Researcher: The patch I want to bind on Large ribosomal subunit protein uL24, from Bacillota, poses an awkward problem. It is crowded with positive charge, yet it also has greasy spots and loops with exposed backbone. A binder has to answer all three at once. Here are the two chains, each numbered sequentially from its first residue rather than by an antibody scheme.

Target sequence: MAVLHYKKGDEVVVLSGKDKGRHGKIQKVLPKDNAVVIEGINLAKKHAKPTKANPQGGVIDKSLPMDISKVMVICSGCNKPTRIRRDRAVDGALVRICRHCGRTLD

Starting nanobody: QVQLVESGGGLVQAGGSLRLSCAASGITVSKYWMAWYRQDPGKQRALVARITNSGSISYDDSVKGRFTISRDNAKNTVHLQMNSLKPEDTAVYYCNAVDLKSLASYWGQGTQVTVSS

Backbone model:
């Protein structure tokens, strides 16, 4: 599942739609929906229910889920959008590697 | 021939400000992903700020609120305004340009920033 290549905090660029060319950090990964939520991207107005932290509620901007086919990770080492190559480190942990420069994305 | 020439570095006291400039030739900065990187002694280059061809901007968390990347298309120049400088900001700062079509990548030779306490 390609969505499992993405993690909270990854910088991604939007490839299509109203936010094409914009970038931001992933706030949440939604494996069941094959989607991610990106800070400041795919905004919609939402009526927030009252909570202890915000007892009045109100109208807020909320970033909605976006299908992973519409995004690509940006490598911080080479500044390029990249597909992810996965490999196992010496200790068996799965690491993600930029296909352009070979720098780890973790 | 593509050239990126950084300027504006120097020695400054903590709390001070510097403005870095990256003058580009052989490319049009508005068509490229432009970035500032910095390299501490003994470490790999690290992203500081990026501005894409669409104008989208991102910053490393350690510089948010203190640094501002900007682009002057008329002068074909990218800037990094660095405020509230800390000794930890001491590094060589590099300008980077990436062409999204060809994935060609260009680097300047760097400018030293030294922040004394």
């Amino acid at each position: 599942m390609a969505v499992l290549h993405y993690k909270k905090g990854d910088e991604v660029v939007v490839l299509s739609g109203k936010d094409k060319g914009r970038h931001g950090k992933i706030q949440k990964v939604l494996p069941k929906d094959n989607a991610v939520v990106i800070e400041g991207i795919n905004l919609a107005k939402k009526h927030a229910k009252p909570t202890k932290a915000n007892p009045q509620g109100g109208v807020i901007d909320k970033s909605l889920p976006m299908d992973i086919s519409k995004v690509m990770v940006i490598c911080s080492g080479c500044n390029k959008p990249t597909r992810i190559r996965r490999d196992r480190a010496v200790d068996g942990a799965l690491v993600r590697i930029c296909r352009h420069c070979g720098r780890t994305l973790d | 021939q593509v050239q990126l020439v950084e300027s504006g570095g120097g020695l400054v006291q903590a709390g001070g400000s510097l403005r870095l400039s990256c003058a580009a030739s052989g490319i049009t900065v508005s068509k490229y992903w432009m970035a500032w990187y910095r390299q501490d002694p003994g470490k790999q280059r690290a992203l500081v700020a990026r501005i894409t061809n669409s104008g989208s901007i991102s910053y490393d968390d350690s510089v948010k609120g203190r640094f501002t990347i900007s682009r002057d298309n008329a002068k074909n120049t990218v800037h990094l305004q660095m405020n509230s400088l800390k000794p930890e900001d001491t590094a060589v700062y590099y300008c980077n340009a990436v062409d999204l079509k060809s994935l060609a990548s260009y680097w300047g030779q760097g400018t030293q920033v030294t922040v004394s306490s």

Modeller: The positive charge comes from target residues such as R22, K25, K80 and R103, the greasy spots from V13, I74 and P81, and the loop backbone from the stretch around S76 to N79. Bear in mind that the structures and the binding changes I describe are all computed; none has been observed in an experiment.

Researcher: I wonder if you could help me understand the effect of L to G at position 103, in CDR3, on how well the binder recognises the target.

Modeller: Recognition is predicted to suffer, so the starting design remains the best design so far. L103 lies against the target's K80 and hydrogen-bonds it through its own backbone. With G103 the model settles on no reliable placement. Glycine has no side chain to cover K80, which probably contributes.

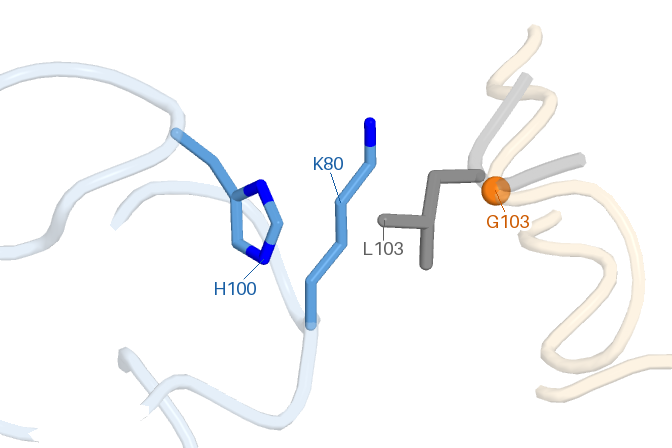
Close-up of L to G at position 103, with the old side chain in gray, the new residue in orange and target residues K80 and H100 in blue. Throughout, dashed lines are the polar contacts of just the one model drawn; the description keeps to bonds found in a majority of the models.

Researcher: Is N to V at position 96, also in CDR3, something I'd regret ordering, binding-wise?

Modeller: Probably; binding is predicted to get worse, and the best design so far is unchanged. N96 hydrogen-bonds the target's N79. Valine's side chain is nonpolar and can't make that bond, a likely reason for the loss, though the model is unsure where V96 sits.

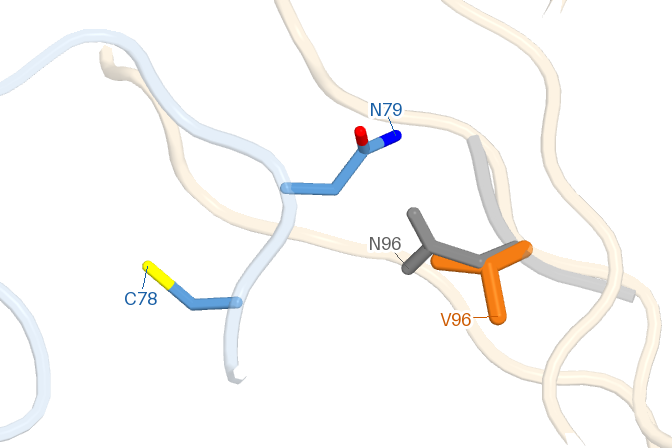
Close-up of N to V at position 96, laid onto the earlier design's pose, with target residues C78 and N79.

Researcher: Back to position 103. Verdict on L to I?

Modeller: Detrimental, by the model's reckoning, so L103 stays. Isoleucine is as greasy as leucine and the same size, so greasiness alone doesn't secure this spot next to the target's K80. The two differ in shape, which may matter, but I103 has no dependable modelled position and the contacts can't settle it.

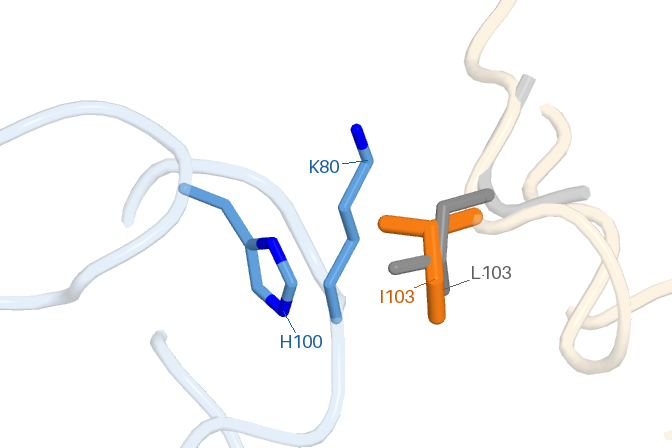
Close-up of L to I at position 103, with target residues K80 and H100.

Researcher: If S to K at position 58, in CDR2, were made, would binding to the target suffer?

Modeller: Yes, binding would be expected to suffer, and S58 is kept. S58 packs against the target's H23 and hydrogen-bonds it through both side chain and backbone. K58 can't be placed with confidence. Lysine is long and positively charged, and the target's K25 is close to this part of the binder, so repulsion is a plausible cause.

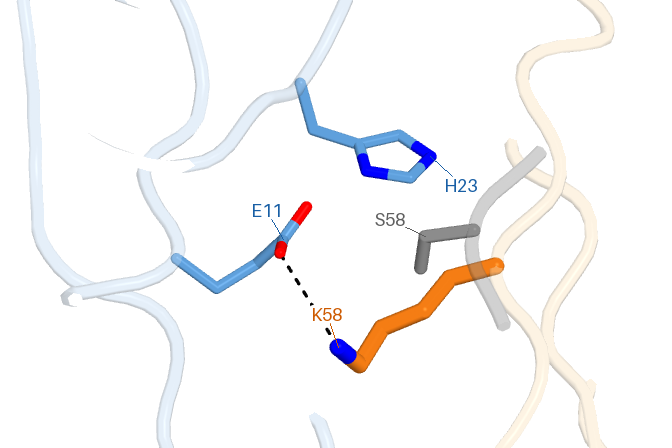
Close-up of S to K at position 58, with target residues E11 and H23.

Researcher: Can you tell me, please, whether binding to the target gets worse or better with the S to E variant at position 56, in CDR2?

Modeller: Worse, most likely, so the best design so far keeps S56. That serine touches the target's H23 and hydrogen-bonds both its side chain and its backbone. A negative charge might seem welcome beside R22, but the model finds no firm position for E56. Perhaps glutamate is too long here.

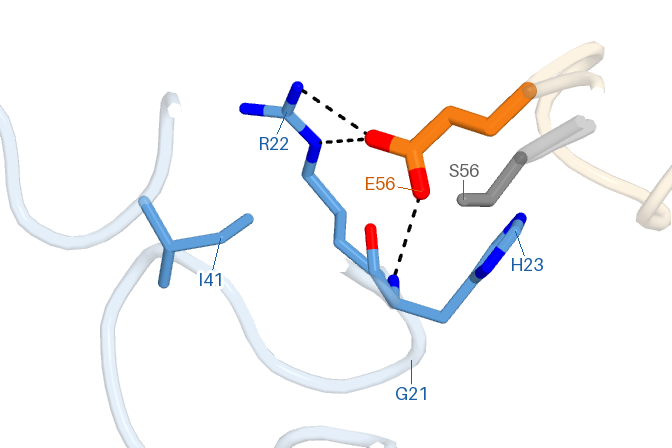
Close-up of S to E at position 56, with target residues G21, R22, H23 and I41.

Researcher: What about V to Q at position 98, in CDR3? How does it affect recognition of the target?

Modeller: Recognition is predicted to suffer, and V98 stays. It is a compact, greasy residue resting against the target's N79 and K80. Glutamine is longer and polar, which may suit that contact less well; its modelled position is too uncertain to say more.

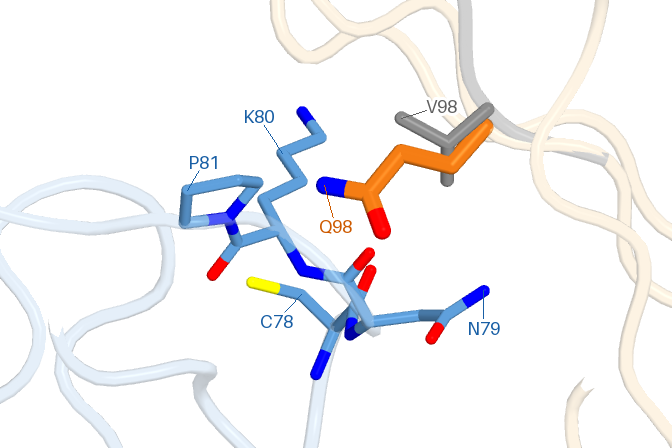
Close-up of V to Q at position 98, laid onto the earlier design's pose, with target residues C78, N79, K80 and P81.

Researcher: Is the double variant, V to I at position 29 in CDR1 with K to L at position 101 in CDR3, something I'd regret ordering?

Modeller: Probably; the model expects weaker binding, and neither mutation is carried forward. Neither V29 nor K101 holds a steady contact with the target beforehand, and neither replacement is placed reliably. The contacts therefore don't explain the drop, and the pair can't tell us which mutation is responsible.

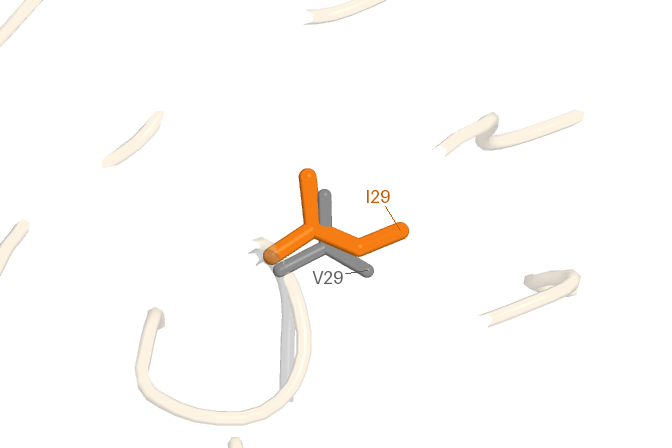
Close-up of V to I at position 29, where no target residue is close enough to be drawn.

Researcher: Verdict on another double variant, W to L at position 33 in CDR1 with S to D at position 56?

Modeller: Beneficial, according to the prediction, and it becomes the best design so far. W33 packs on the target's V13, I74 and P81; L33 instead meets H23 and N79, with a backbone hydrogen bond to N79. D56 keeps a hydrogen bond to the backbone of H23 and adds a salt bridge to R22, while S58 loses its side-chain contacts with H23. The opposite charges of D56 and R22 offer a likely reason, but the two mutations came together, so neither can claim the gain.

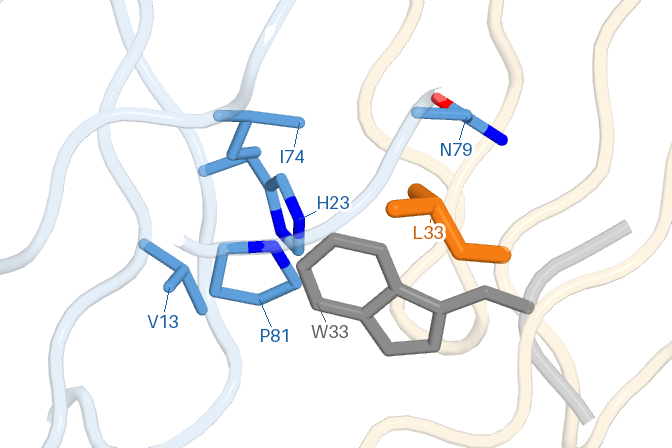
Close-up of W to L at position 33, with target residues V13, H23, I74, N79 and P81.

Researcher: Starting from that design, if D to L at position 56 and N to Q at position 96 were made together, would binding suffer?

Modeller: Yes, and by a large margin in the model, so D56 and N96 both stay. L56 can't form the salt bridge to the target's R22, since leucine carries no charge. Q96 is still polar, but it is longer than the asparagine that bonds N79. Neither new side chain is confidently placed, and the shares of blame can't be separated.

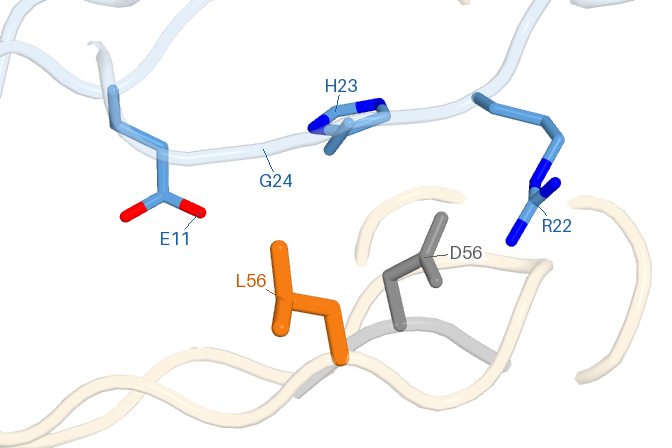
Close-up of D to L at position 56, with target residues E11, R22, H23 and G24.

Researcher: Can you tell me whether binding gets worse or better with L to M at position 33?

Modeller: Most likely neither, so L33 is retained. M33 still touches the target's N79 and picks up I74, but gives up the contact with H23 and the backbone bond to N79. Both side chains are flexible and greasy, which probably explains why the model barely distinguishes them.

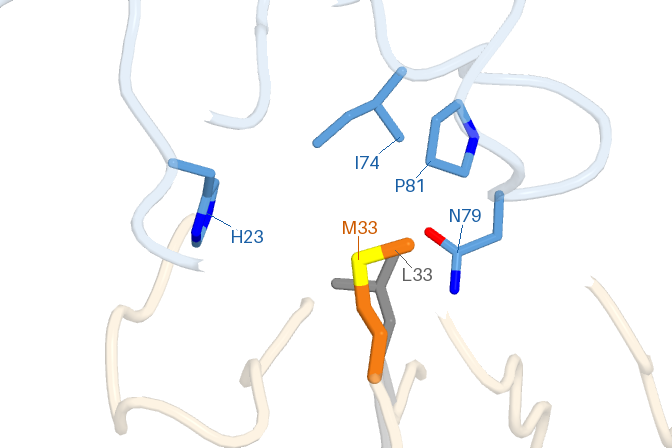
Close-up of L to M at position 33, with target residues H23, I74, N79 and P81.

Researcher: Help me understand R to H at position 50, in CDR2. What does it do to recognition?

Modeller: Recognition is predicted to suffer badly, and R50 stays. In the best design so far, R50 forms a salt bridge with the target's E11, packs on I74, and hydrogen-bonds N79 and the backbone of C75. Histidine is shorter and often uncharged, so it is unlikely to cover all of that. H50 has no trustworthy modelled position.

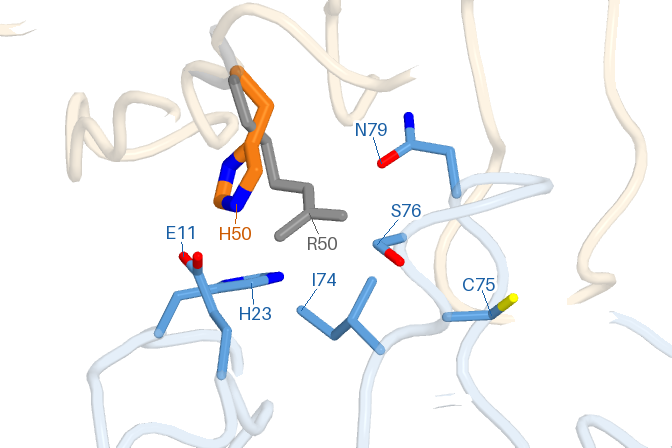
Close-up of R to H at position 50, laid onto the earlier design's pose, with target residues E11, H23, I74, C75, S76 and N79.

Researcher: Is S to D at position 54, in CDR2, something I'd regret ordering?

Modeller: Probably; binding is predicted to get worse, and S54 is kept. S54 makes only slight contact with the target's G21 and R22, whereas D54 packs against R22. On charge alone that looks favourable, so the contacts don't explain the loss.

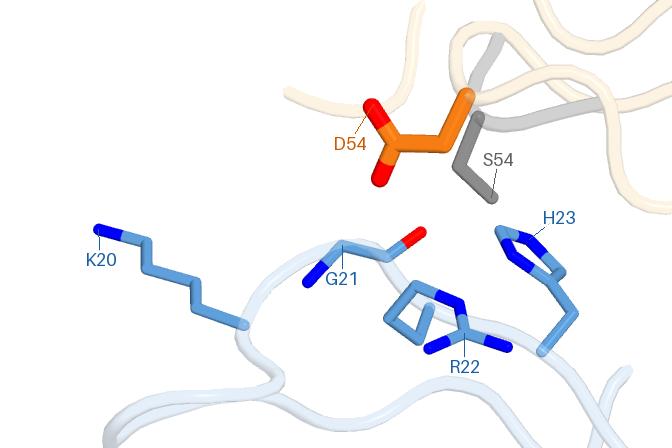
Close-up of S to D at position 54, with target residues K20, G21, R22 and H23.

Researcher: Verdict on S to R at position 105, near the end of CDR3?

Modeller: Strongly detrimental in the model, so S105 remains. It only grazes the target's K80. Arginine brings a large positive side chain towards that lysine, and repulsion between like charges is a reasonable suspicion, although R105 isn't placed with confidence.

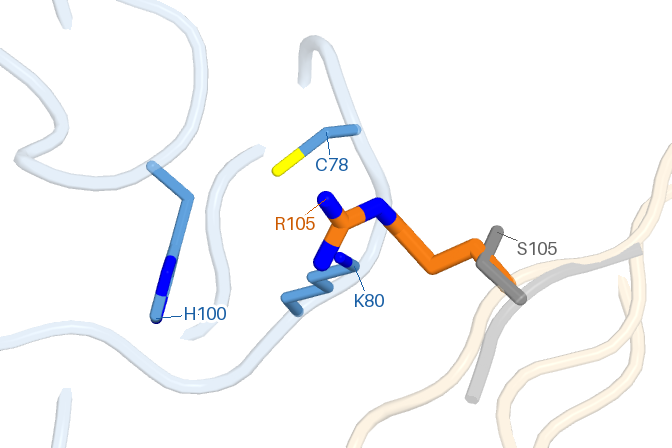
Close-up of S to R at position 105, laid onto the earlier design's pose, with target residues C78, K80 and H100.

Researcher: If T to S at position 52, in CDR2, were made, would binding to the target suffer?

Modeller: No, binding is predicted to improve greatly, and this variant becomes the best design so far. Oddly, S52 itself touches less: T52 packs on the target's H23, while S52 only brushes G21 and H23. Elsewhere, L33 gains contact with I74, and the backbone of Y59 hydrogen-bonds K25. Serine is smaller, which may let its neighbours settle better, but that is a tentative reading.

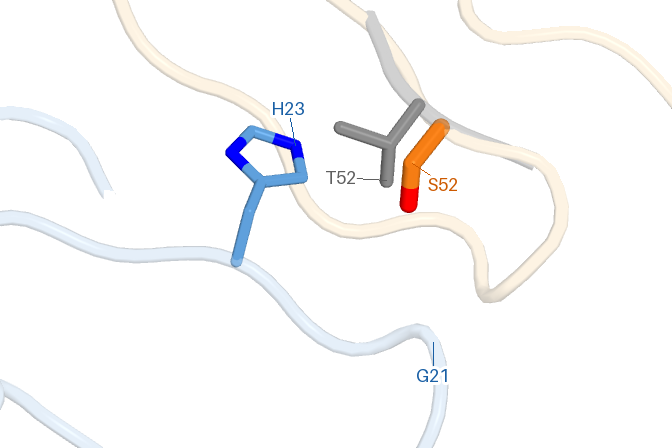
Close-up of T to S at position 52, with target residues G21 and H23.

Researcher: Does binding get worse or better with R to I at position 50?

Modeller: Much worse, most likely, so R50 survives again. In the current best it packs on the target's I74 and hydrogen-bonds N79 and the backbone of C75. Isoleucine could still offer a greasy surface, but its side chain can't hydrogen-bond, which probably costs a lot here. The model gives I50 no clear position.

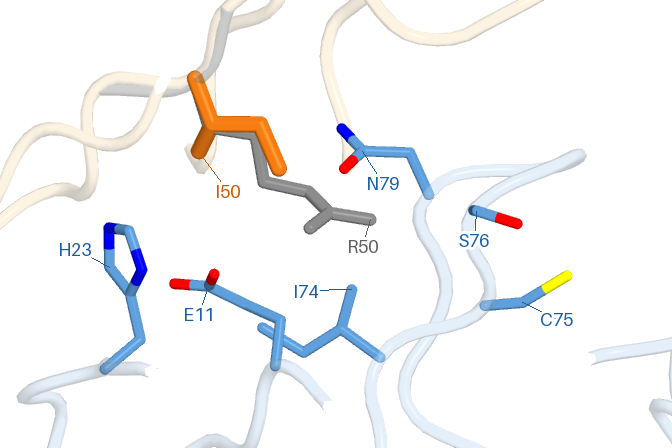
Close-up of R to I at position 50, laid onto the earlier design's pose, with target residues E11, H23, I74, C75, S76 and N79.

Researcher: And the effect of A to K at position 35, in CDR1, on recognition?

Modeller: Recognition is predicted to suffer severely, and A35 stays. This small residue just touches the target's N79. Lysine is far bulkier as well as charged, so there may simply be no room for it; its placement is unresolved.

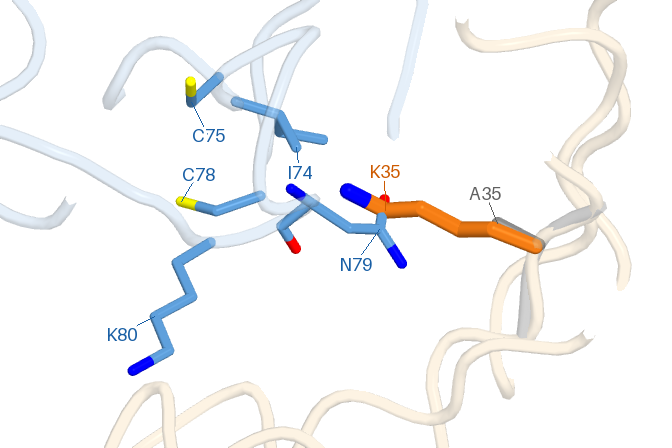
Close-up of A to K at position 35, laid onto the earlier design's pose, with target residues I74, C75, C78, N79 and K80.

Researcher: Is D to T at position 56 something I'd regret ordering?

Modeller: Probably; the model predicts weaker binding, so D56 stays. T56 still packs on the target's H23, but the salt bridge to R22 and the hydrogen bonds to H23 are gone. Y59 also loses its backbone bond to K25, while Q44 gains contact with R103. Threonine has no charge to offer R22, the likeliest reason for the loss.

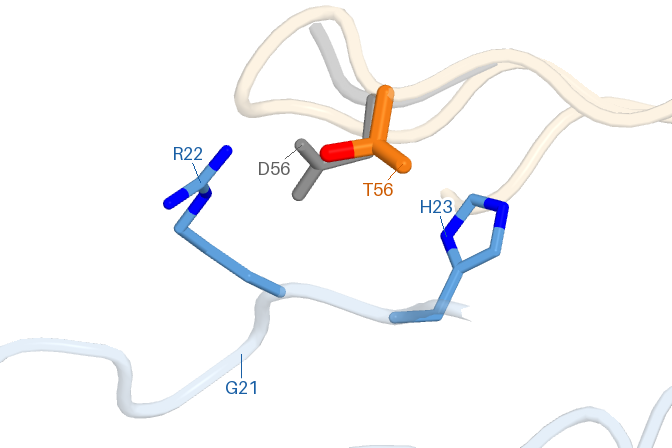
Close-up of D to T at position 56, with target residues G21, R22 and H23.

Researcher: Verdict on L to M at position 100, in CDR3?

Modeller: Beneficial, the model predicts, and it becomes the best design so far. L100 packs on the target's P81; M100 reaches both P81 and V13. Methionine's longer, flexible greasy side chain plausibly accounts for the extra contact. R50 also regains its salt bridge with E11, and L33 touches H23 again, though it loses its backbone bond to N79.

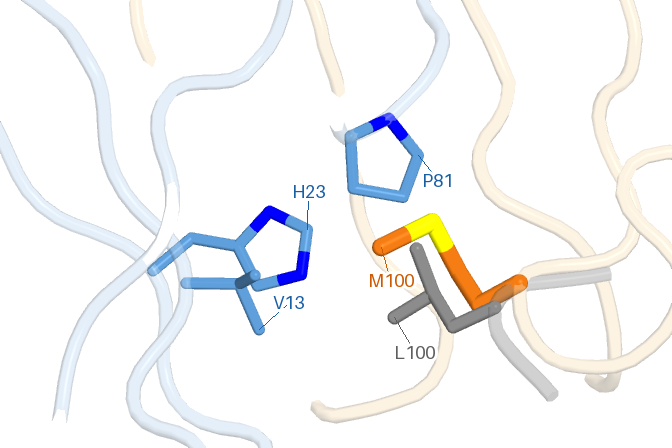
Close-up of L to M at position 100, with target residues V13, H23 and P81.

Researcher: So which design is best overall?

Modeller: This last one, which carries W to L at 33, T to S at 52, S to D at 56 and L to M at 100. It is predicted to bind far better than the starting design.

Final design: QVQLVESGGGLVQAGGSLRLSCAASGITVSKYLMAWYRQDPGKQRALVARISNSGDISYDDSVKGRFTISRDNAKNTVHLQMNSLKPEDTAVYYCNAVDMKSLASYWGQGTQVTVSS

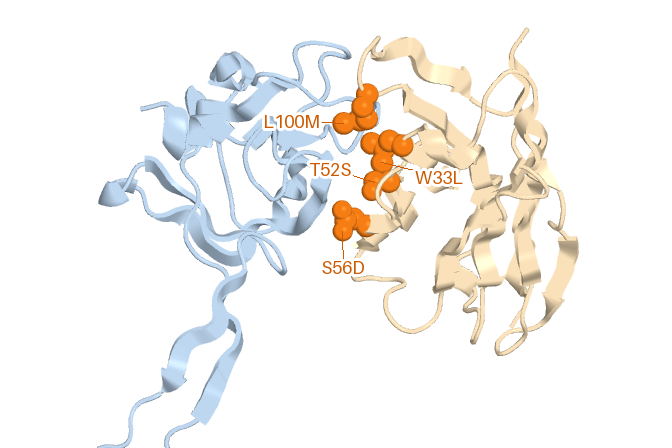
The whole final complex, with the target in pale blue, the binder in pale orange and the side chains that differ from the start as orange spheres.

Researcher: What, then, does this target want from a binder?

Modeller: The predictions favor a polar, charged core with greasy contacts around it. At position 50 they favor arginine, which serves the target's E11, I74, C75 and N79 together; histidine and isoleucine both cost heavily. At 56 they favor aspartate facing R22: threonine is worse, glutamate failed in the starting design, and leucine failed alongside a second mutation.

Researcher: And the greasy positions?

Modeller: Methionine at 100 is favored for reaching V13 and P81, leucine at 103 and valine at 98 for the K80 side. At 33, leucine and methionine look equivalent; leucine's advantage over tryptophan is unproven, because it arrived together with D56. At 96, asparagine suits N79: valine is worse, and glutamine was tested only in a losing pair.

Researcher: What should I avoid?

Modeller: Long, positively charged side chains at 35, 58 and 105, where the smaller original residues are favored. Serine is preferred at 52 and 54, though the contacts explain neither preference well. And don't assume that adding a negative charge near R22 always helps: aspartate is favored at 56 but not at 54.